The target was a polyketide cyclase from Bacillaceae, or possibly one domain of it: MKMIEYSVIINKPVSEVFAYIENLENRPKWELGVVQAKVVSGKYAEPGSVIQITNQLLGKKMETVAKVIEFEENKYVICQADKPFYHEISNIYEDLNGKTKFIRRATAHIDQEKKVPKLATSLLIKKVEKAFEKTVQNAKRQIEK

The starting binder was a 77-residue minibinder: SNELTMESFIEIGDPDARRLIRRLRRKFEEEGDEEALAIFDEPGFLRDLLKYAFKLVVLAGLPFSRLFAPEPGEPDD

A model of the two together, with the target as the first chain:
């Protein structure tokens, strides 16, 4: 089980932060590599709805289909995807007296490859964590403009 | 096709992964870690590194160019 998490304090009310981040049309404005995100089944605010996220990386596109498994307005949204492997993405919001603590968490079962030394995987994980931080900081910057 | 898959990621990422391995090899040589150096020479190591990297990219939505880039102050091969 691997978990990557980053949080930031956003100087805006929780309702404003939640509305911006959970509007899928805004996803490309802050999430690195995302060119589109849309609902393809159900309504986004309802558990069981399905979203499709299109990434453009290396001049190629990657489609991810995720199911909303929990959605509570101004508190959290948890999505789950099975392909190319099982992973969950959670957005969590804490009201801090007119400011918001925004927490973005990704969890997955990622087994270490048998012949890859820990130093190599540790360096890759550090770079991924820095990119995750940058994505969350992008959201803060967009919302606080 | 224009789709990014595990296999197309491995193909595209091969040159950048080789640069990372060269940097890591230098680091292990300085530390005298012969066991780690031997792993870099095992068949399939590069492919396994790229498979692991692909999973991280999917999980974090990472721009590829940053995954294998040197840190500030590290030599670039």

The site on the target comprised a largely hydrophobic helix face (Ala120, Leu124, Val128), the preceding loop (Ile110 to Pro117), and neighbouring strands and loops bearing Leu57, Met62 and Phe85. The binder's third helix supplied much of the interface. Whether a mutation improved, impaired or maintained binding was assessed by computation, and the structures were likewise computed, not measured.

The first design, p.Phe45Val + p.Tyr52His, was predicted to weaken binding relative to the start and was discarded. In the binder's third helix, Val45 lost target Val116 and Pro117, while His52 lost target Gln112 and Ile125. Either smaller side chain may have left this surface poorly covered.

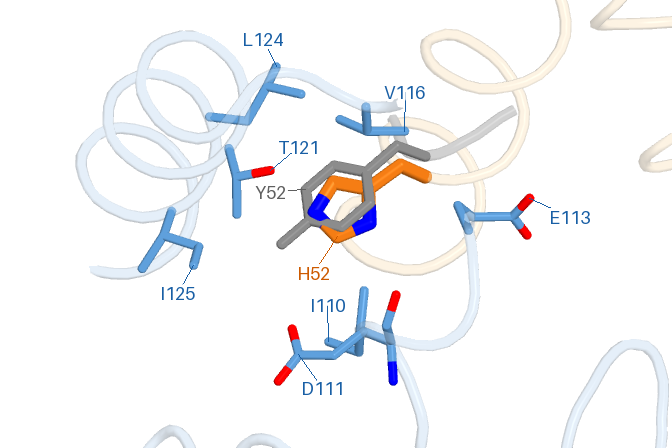
p.Tyr52His near target Ile110 and Thr121, with the old side chain gray, the new one orange and target residues blue. Throughout, dashed lines are the polar contacts of just the one model drawn; a bond that most other predictions lack is treated as absent in the text.

The pair p.Leu20Phe + p.Phe40Ile was predicted to stabilize the complex and was carried forward. In the binder's first helix, Leu20 had only grazed target Leu124, whereas Phe20 lay against Ala120, Leu123 and Leu124. In its second helix, Ile40 settled onto target Pro117. Both mutations plausibly improved hydrophobic packing, but their contributions were not separated.

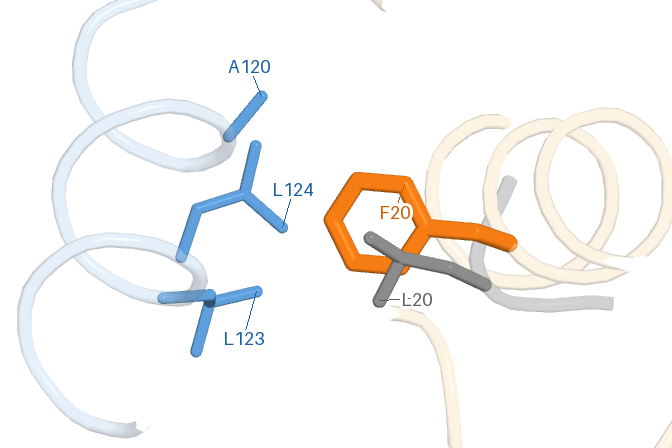
p.Leu20Phe beside target Ala120, Leu123 and Leu124.

For p.Glu3Tyr + p.Phe68Tyr, the predicted effect was negative against the best design so far. Tyr3, in the binder's N-terminal loop, met target Lys61 and hydrogen-bonded to Glu63, while binder Tyr68 kept the contact with target Leu124. These contacts did not explain the decline.

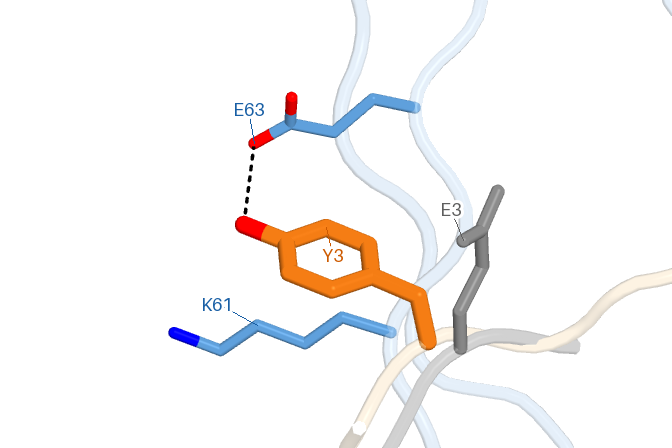
p.Glu3Tyr with target Lys61 and Glu63.

The single mutation p.Ala60Ser was predicted to strengthen binding and was retained. This third-helix position touched target Val128 before and after, and the added hydroxyl made no evident hydrogen bond to the target, leaving the gain unexplained.

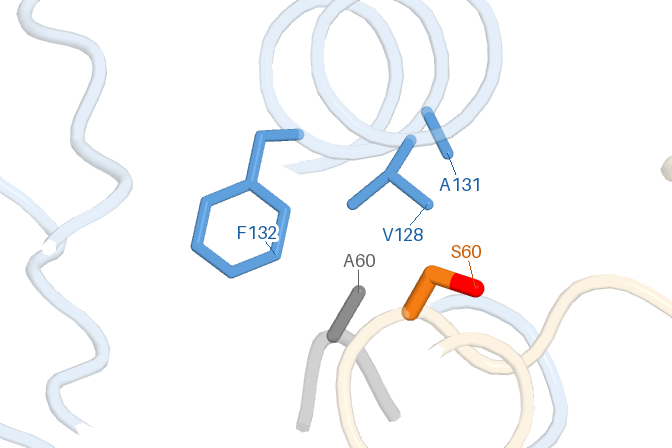
p.Ala60Ser near target Val128, Ala131 and Phe132.

With p.Ile12Met + p.Leu24Lys, the design was expected to be a weaker binder. In the binder's first helix, Met12 added target Leu58 to its contact with Lys60, and position 24 shifted from target Ala120 to Leu123. Binder Phe20 also lost target Ala120. A charge beside this nonpolar patch may have outweighed the methionine's longer reach.

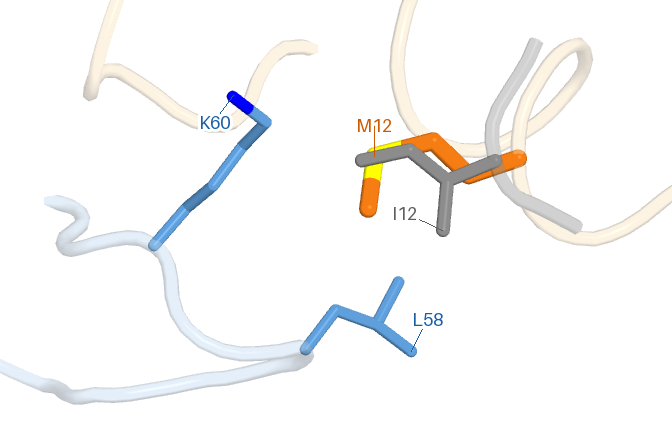
p.Ile12Met beside target Leu58 and Lys60.

The combination p.Phe45Tyr + p.Lys55Gln was predicted to destabilize the complex. Binder Tyr45 kept target Pro117 but lost Val116. Binder Gln55 gained target Ile110, and its hydrogen bond moved from the backbone of target His109 to that of Asp111. A poorer fit along this loop could have arisen from either mutation.

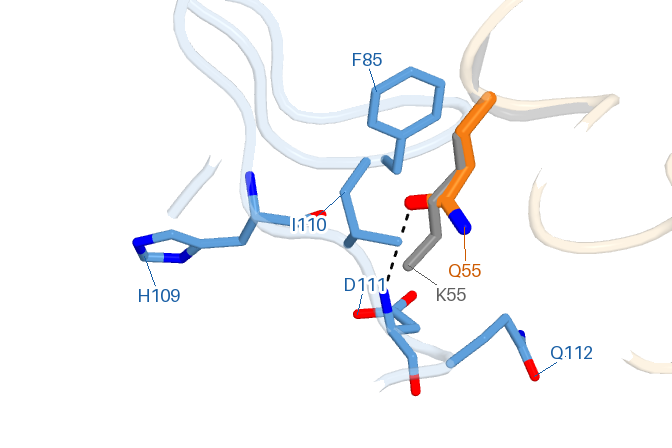
p.Lys55Gln with target Phe85, His109, Ile110 and Asp111.

For p.Lys55Gln + p.Leu56Pro, the predicted effect was strongly negative. Binder Gln55 preserved the hydrogen bond to target His109, but Pro56 lost target Leu124, and binder Leu59 lost target Ala108. Proline lacks the amide hydrogen that a helix requires, and because Gln55 had also appeared in the milder preceding loss, Pro56 was the likelier cause.

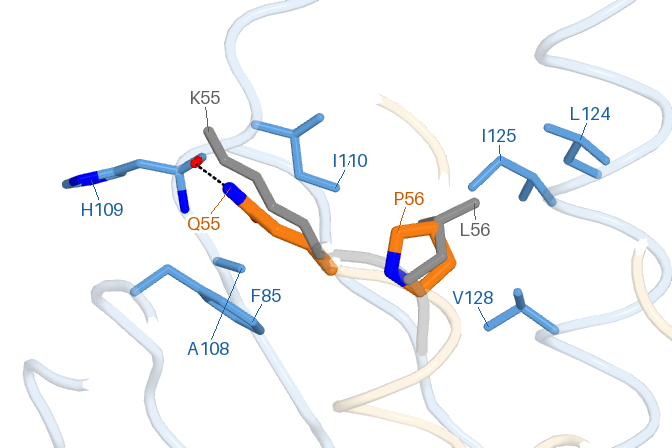
p.Lys55Gln + p.Leu56Pro near target Phe85, His109, Leu124 and Val128.

The pair p.Tyr52Asn + p.Leu67Gln was predicted to weaken binding greatly. Binder Tyr52 had covered target Gln112, Thr121 and Leu124; Asn52 instead met target Ile110 and hydrogen-bonded to the Asp111 backbone. In the binder's fourth helix, Gln67 largely withdrew from target Leu124. The new polar bond apparently could not replace the packing around that leucine.

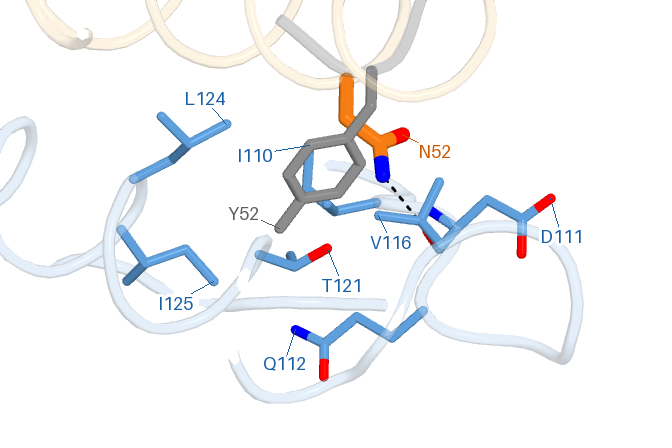
p.Tyr52Asn among target Ile110, Asp111, Thr121 and Leu124.

Introducing p.Phe20Tyr + p.Phe45Tyr was predicted to destabilize the complex markedly. Binder Tyr20 hydrogen-bonded to the backbone of target Ala120 but lost Leu123, and binder Tyr45 and Phe28 both lost target Pro117. Burying hydroxyls carries a desolvation cost, which these nonpolar surfaces probably did not repay.

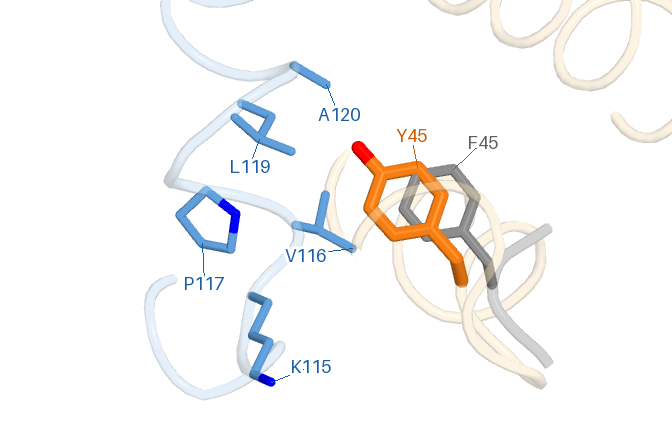
p.Phe45Tyr beside target Lys115, Val116 and Pro117.

The design with p.Val57Tyr + p.Leu59Ile was expected to be a stronger binder and became the best design so far. In the binder's third helix, Tyr57 kept target Leu57 and also reached Met62, while Ile59 stayed on target Phe85 and His87 and exchanged Ala108 for Ala106. Binder Leu4 gained target Lys61 and Met62. Fuller coverage of the strands may have accounted for the pair's benefit.

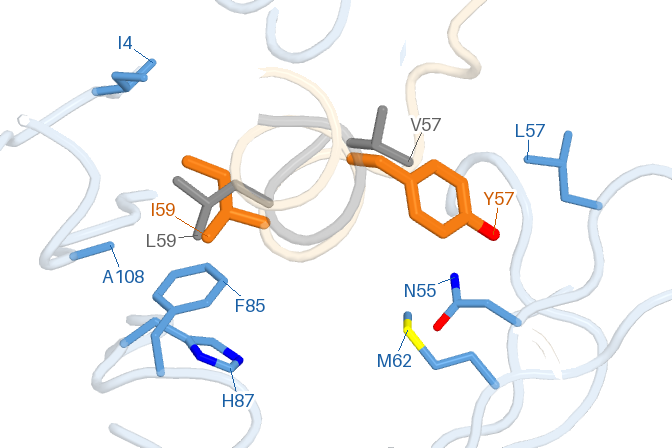
p.Val57Tyr + p.Leu59Ile with target Leu57, Met62, Phe85 and His87.

The predicted effect of p.Glu3Asp + p.Phe68Arg was sharply negative. Binder position 3 remained peripheral, whereas Arg68, in the fourth helix, gave up target Leu124 and only brushed the like-charged Lys127. The backbone of binder Ala69 also lost its hydrogen bond to that lysine. The contacts pointed toward Arg68, although it was not tested alone.

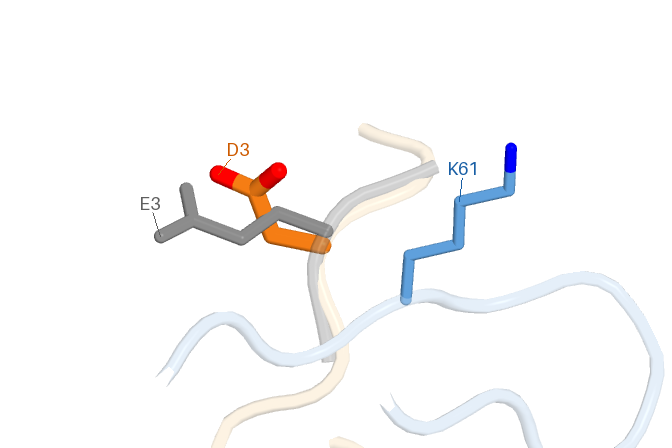
p.Glu3Asp near target Lys61.

With p.Phe45Trp + p.Gly61Ile, the design was expected to be a much weaker binder. Binder Trp45 retained target Pro117 but lost Val116, and Ile61, in the loop after the third helix, reached target Gly33 and Asn55. The indole may have been too bulky, or the loop may have needed glycine's conformational freedom.

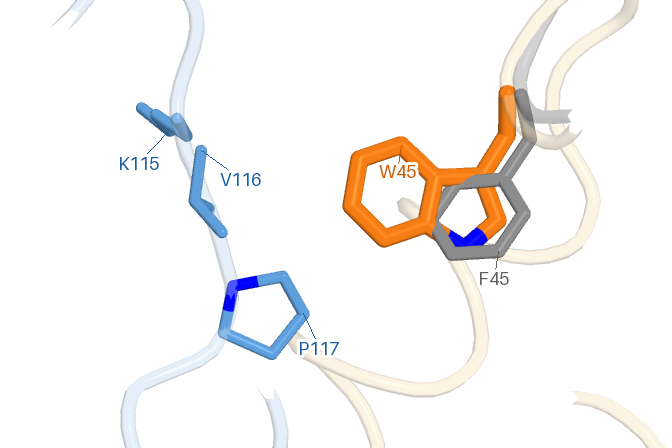
p.Phe45Trp beside target Lys115, Val116 and Pro117.

The mutation p.Phe54Leu was predicted to leave binding essentially unchanged and was not kept. In the binder's third helix, Phe54 had rested on target Met62 and Pro84, whereas Leu54 scarcely reached Met62. Binder Phe9 and Met6 picked up those target residues, perhaps compensating.

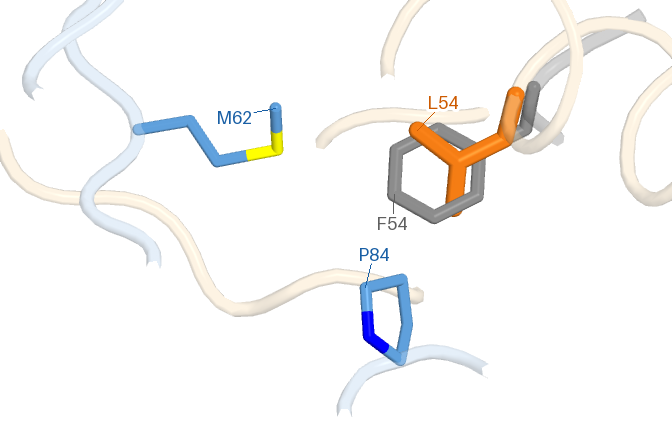
p.Phe54Leu with target Met62 and Pro84.

For p.Glu3Phe, the predicted effect was neutral, and glutamate stayed. Neither side chain did more than skim target Lys60 and Lys61, consistent with a position at the rim of the interface.

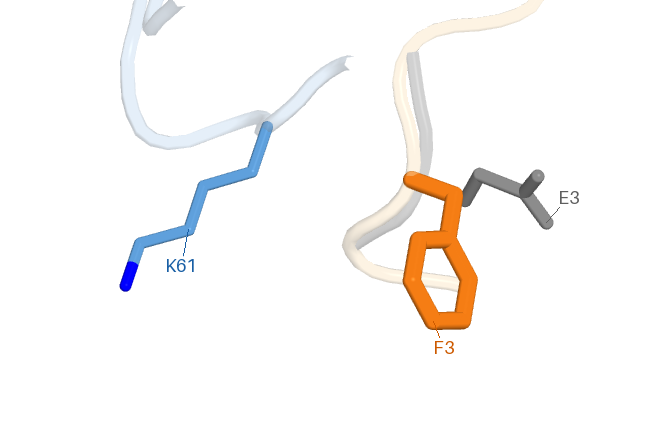
p.Glu3Phe near target Lys61.

The mutation p.Phe64Pro was predicted to stabilize the complex and was adopted. Binder Phe64 had contacted target Leu57 and Leu58; Pro64 made only a glancing contact with Leu57, but binder Ile12 now engaged both leucines. Proline often suits a helix's first turn, so it may have steadied the start of the fourth helix while making room for Ile12.

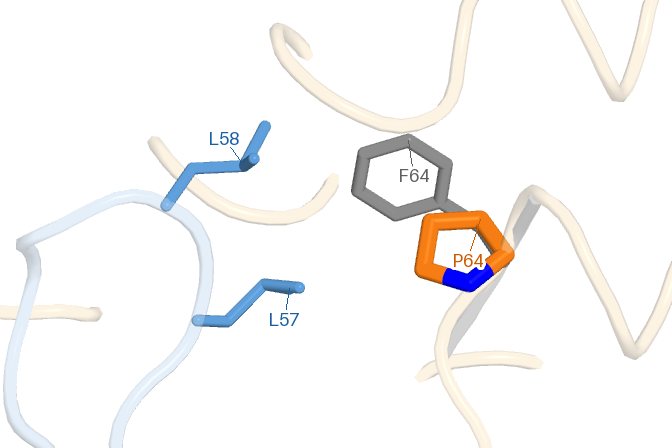
p.Phe64Pro beside target Leu57 and Leu58.

The pair p.Phe9Met + p.Leu62Tyr was predicted neither to strengthen nor to weaken binding appreciably and was set aside. Binder Met9 preserved the first helix's contact with target Leu57. Binder loop residue Tyr62 traded target Val128 for Lys130, while binder Ser60 regained Val128, suggesting a roughly even exchange.

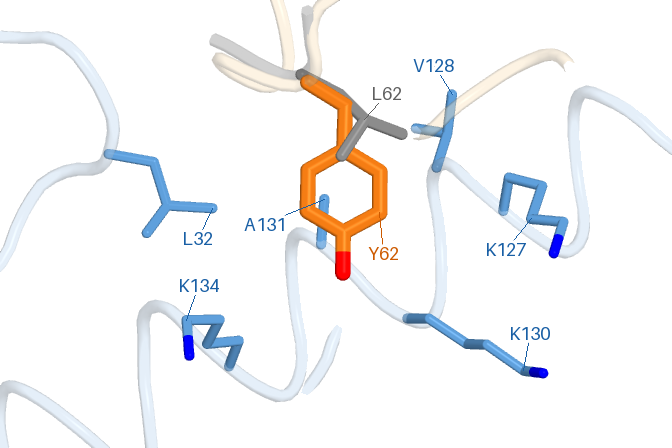
p.Leu62Tyr among target Leu32, Lys127, Val128, Lys130 and Ala131.

The combination p.Lys55Ile + p.Leu67Ile was predicted to weaken binding. Binder Ile55 still met target Phe85 and Ile110, and Ile67 still met target Leu124. However, binder Phe28, Ala36 and Ile40 all lost target Pro117. Beta-branched residues are less favorable in helices and may have shifted the fold.

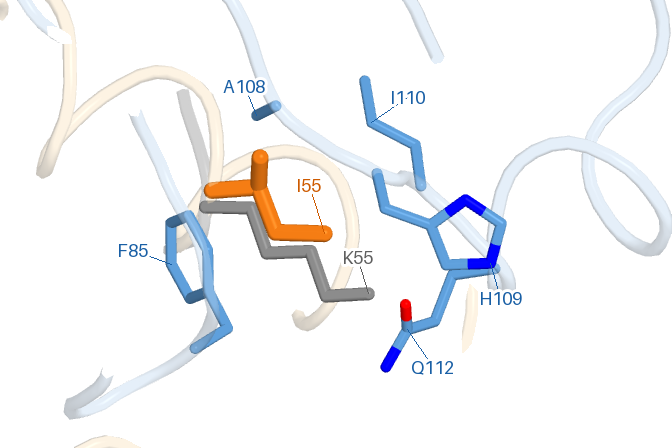
p.Lys55Ile with target Phe85, His109 and Ile110.

The best design overall carried p.Leu20Phe + p.Phe40Ile + p.Val57Tyr + p.Leu59Ile + p.Ala60Ser + p.Phe64Pro. Its interface was modelled with confidence, and it was expected to be a far stronger binder than the start.

Its sequence was: SNELTMESFIEIGDPDARRFIRRLRRKFEEEGDEEALAIIDEPGFLRDLLKYAFKLYVISGLPPSRLFAPEPGEPDD

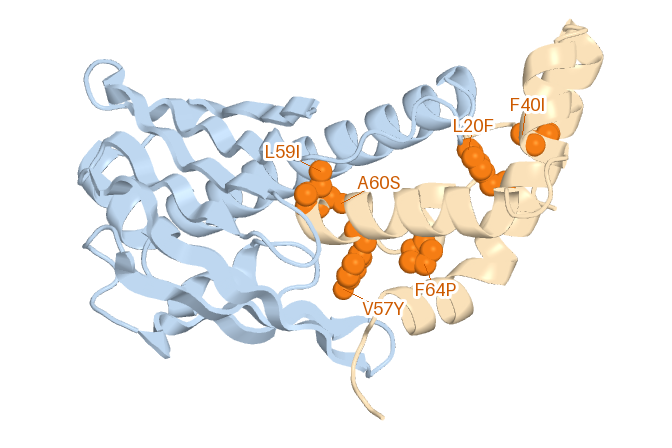
The whole final complex, with the target pale blue, the binder pale orange and side chains that differ from the start as orange spheres.

The predictions favored broad nonpolar coverage of this target. Binder Phe20, Leu56, Leu67 and Phe68 surrounded target Leu124, joined by the aromatic ring of Tyr52, while binder Phe45 and Ile40 covered target Pro117. On the strands, the favored combination was binder Tyr57 against target Leu57 and Met62, with Ile59 against target Phe85 and His87. Serine was preferred to alanine at binder position 60, and proline to phenylalanine at 64. Polar contacts flanked this core, including backbone pairing with target Lys61 and salt bridges from binder Glu71 to target Lys127 and Lys130.

Binder positions 3, 9, 54 and 62 tolerated some hydrophobic or aromatic replacements. Although the unfavorable mutations were all tested in pairs, the predictions argued against replacing binder Phe45, shrinking Tyr52, adding polarity or charge at positions 20, 24, 67 and 68, or placing proline within the third helix. Extra hydrogen bonds were not favored when they came at the expense of hydrophobic packing.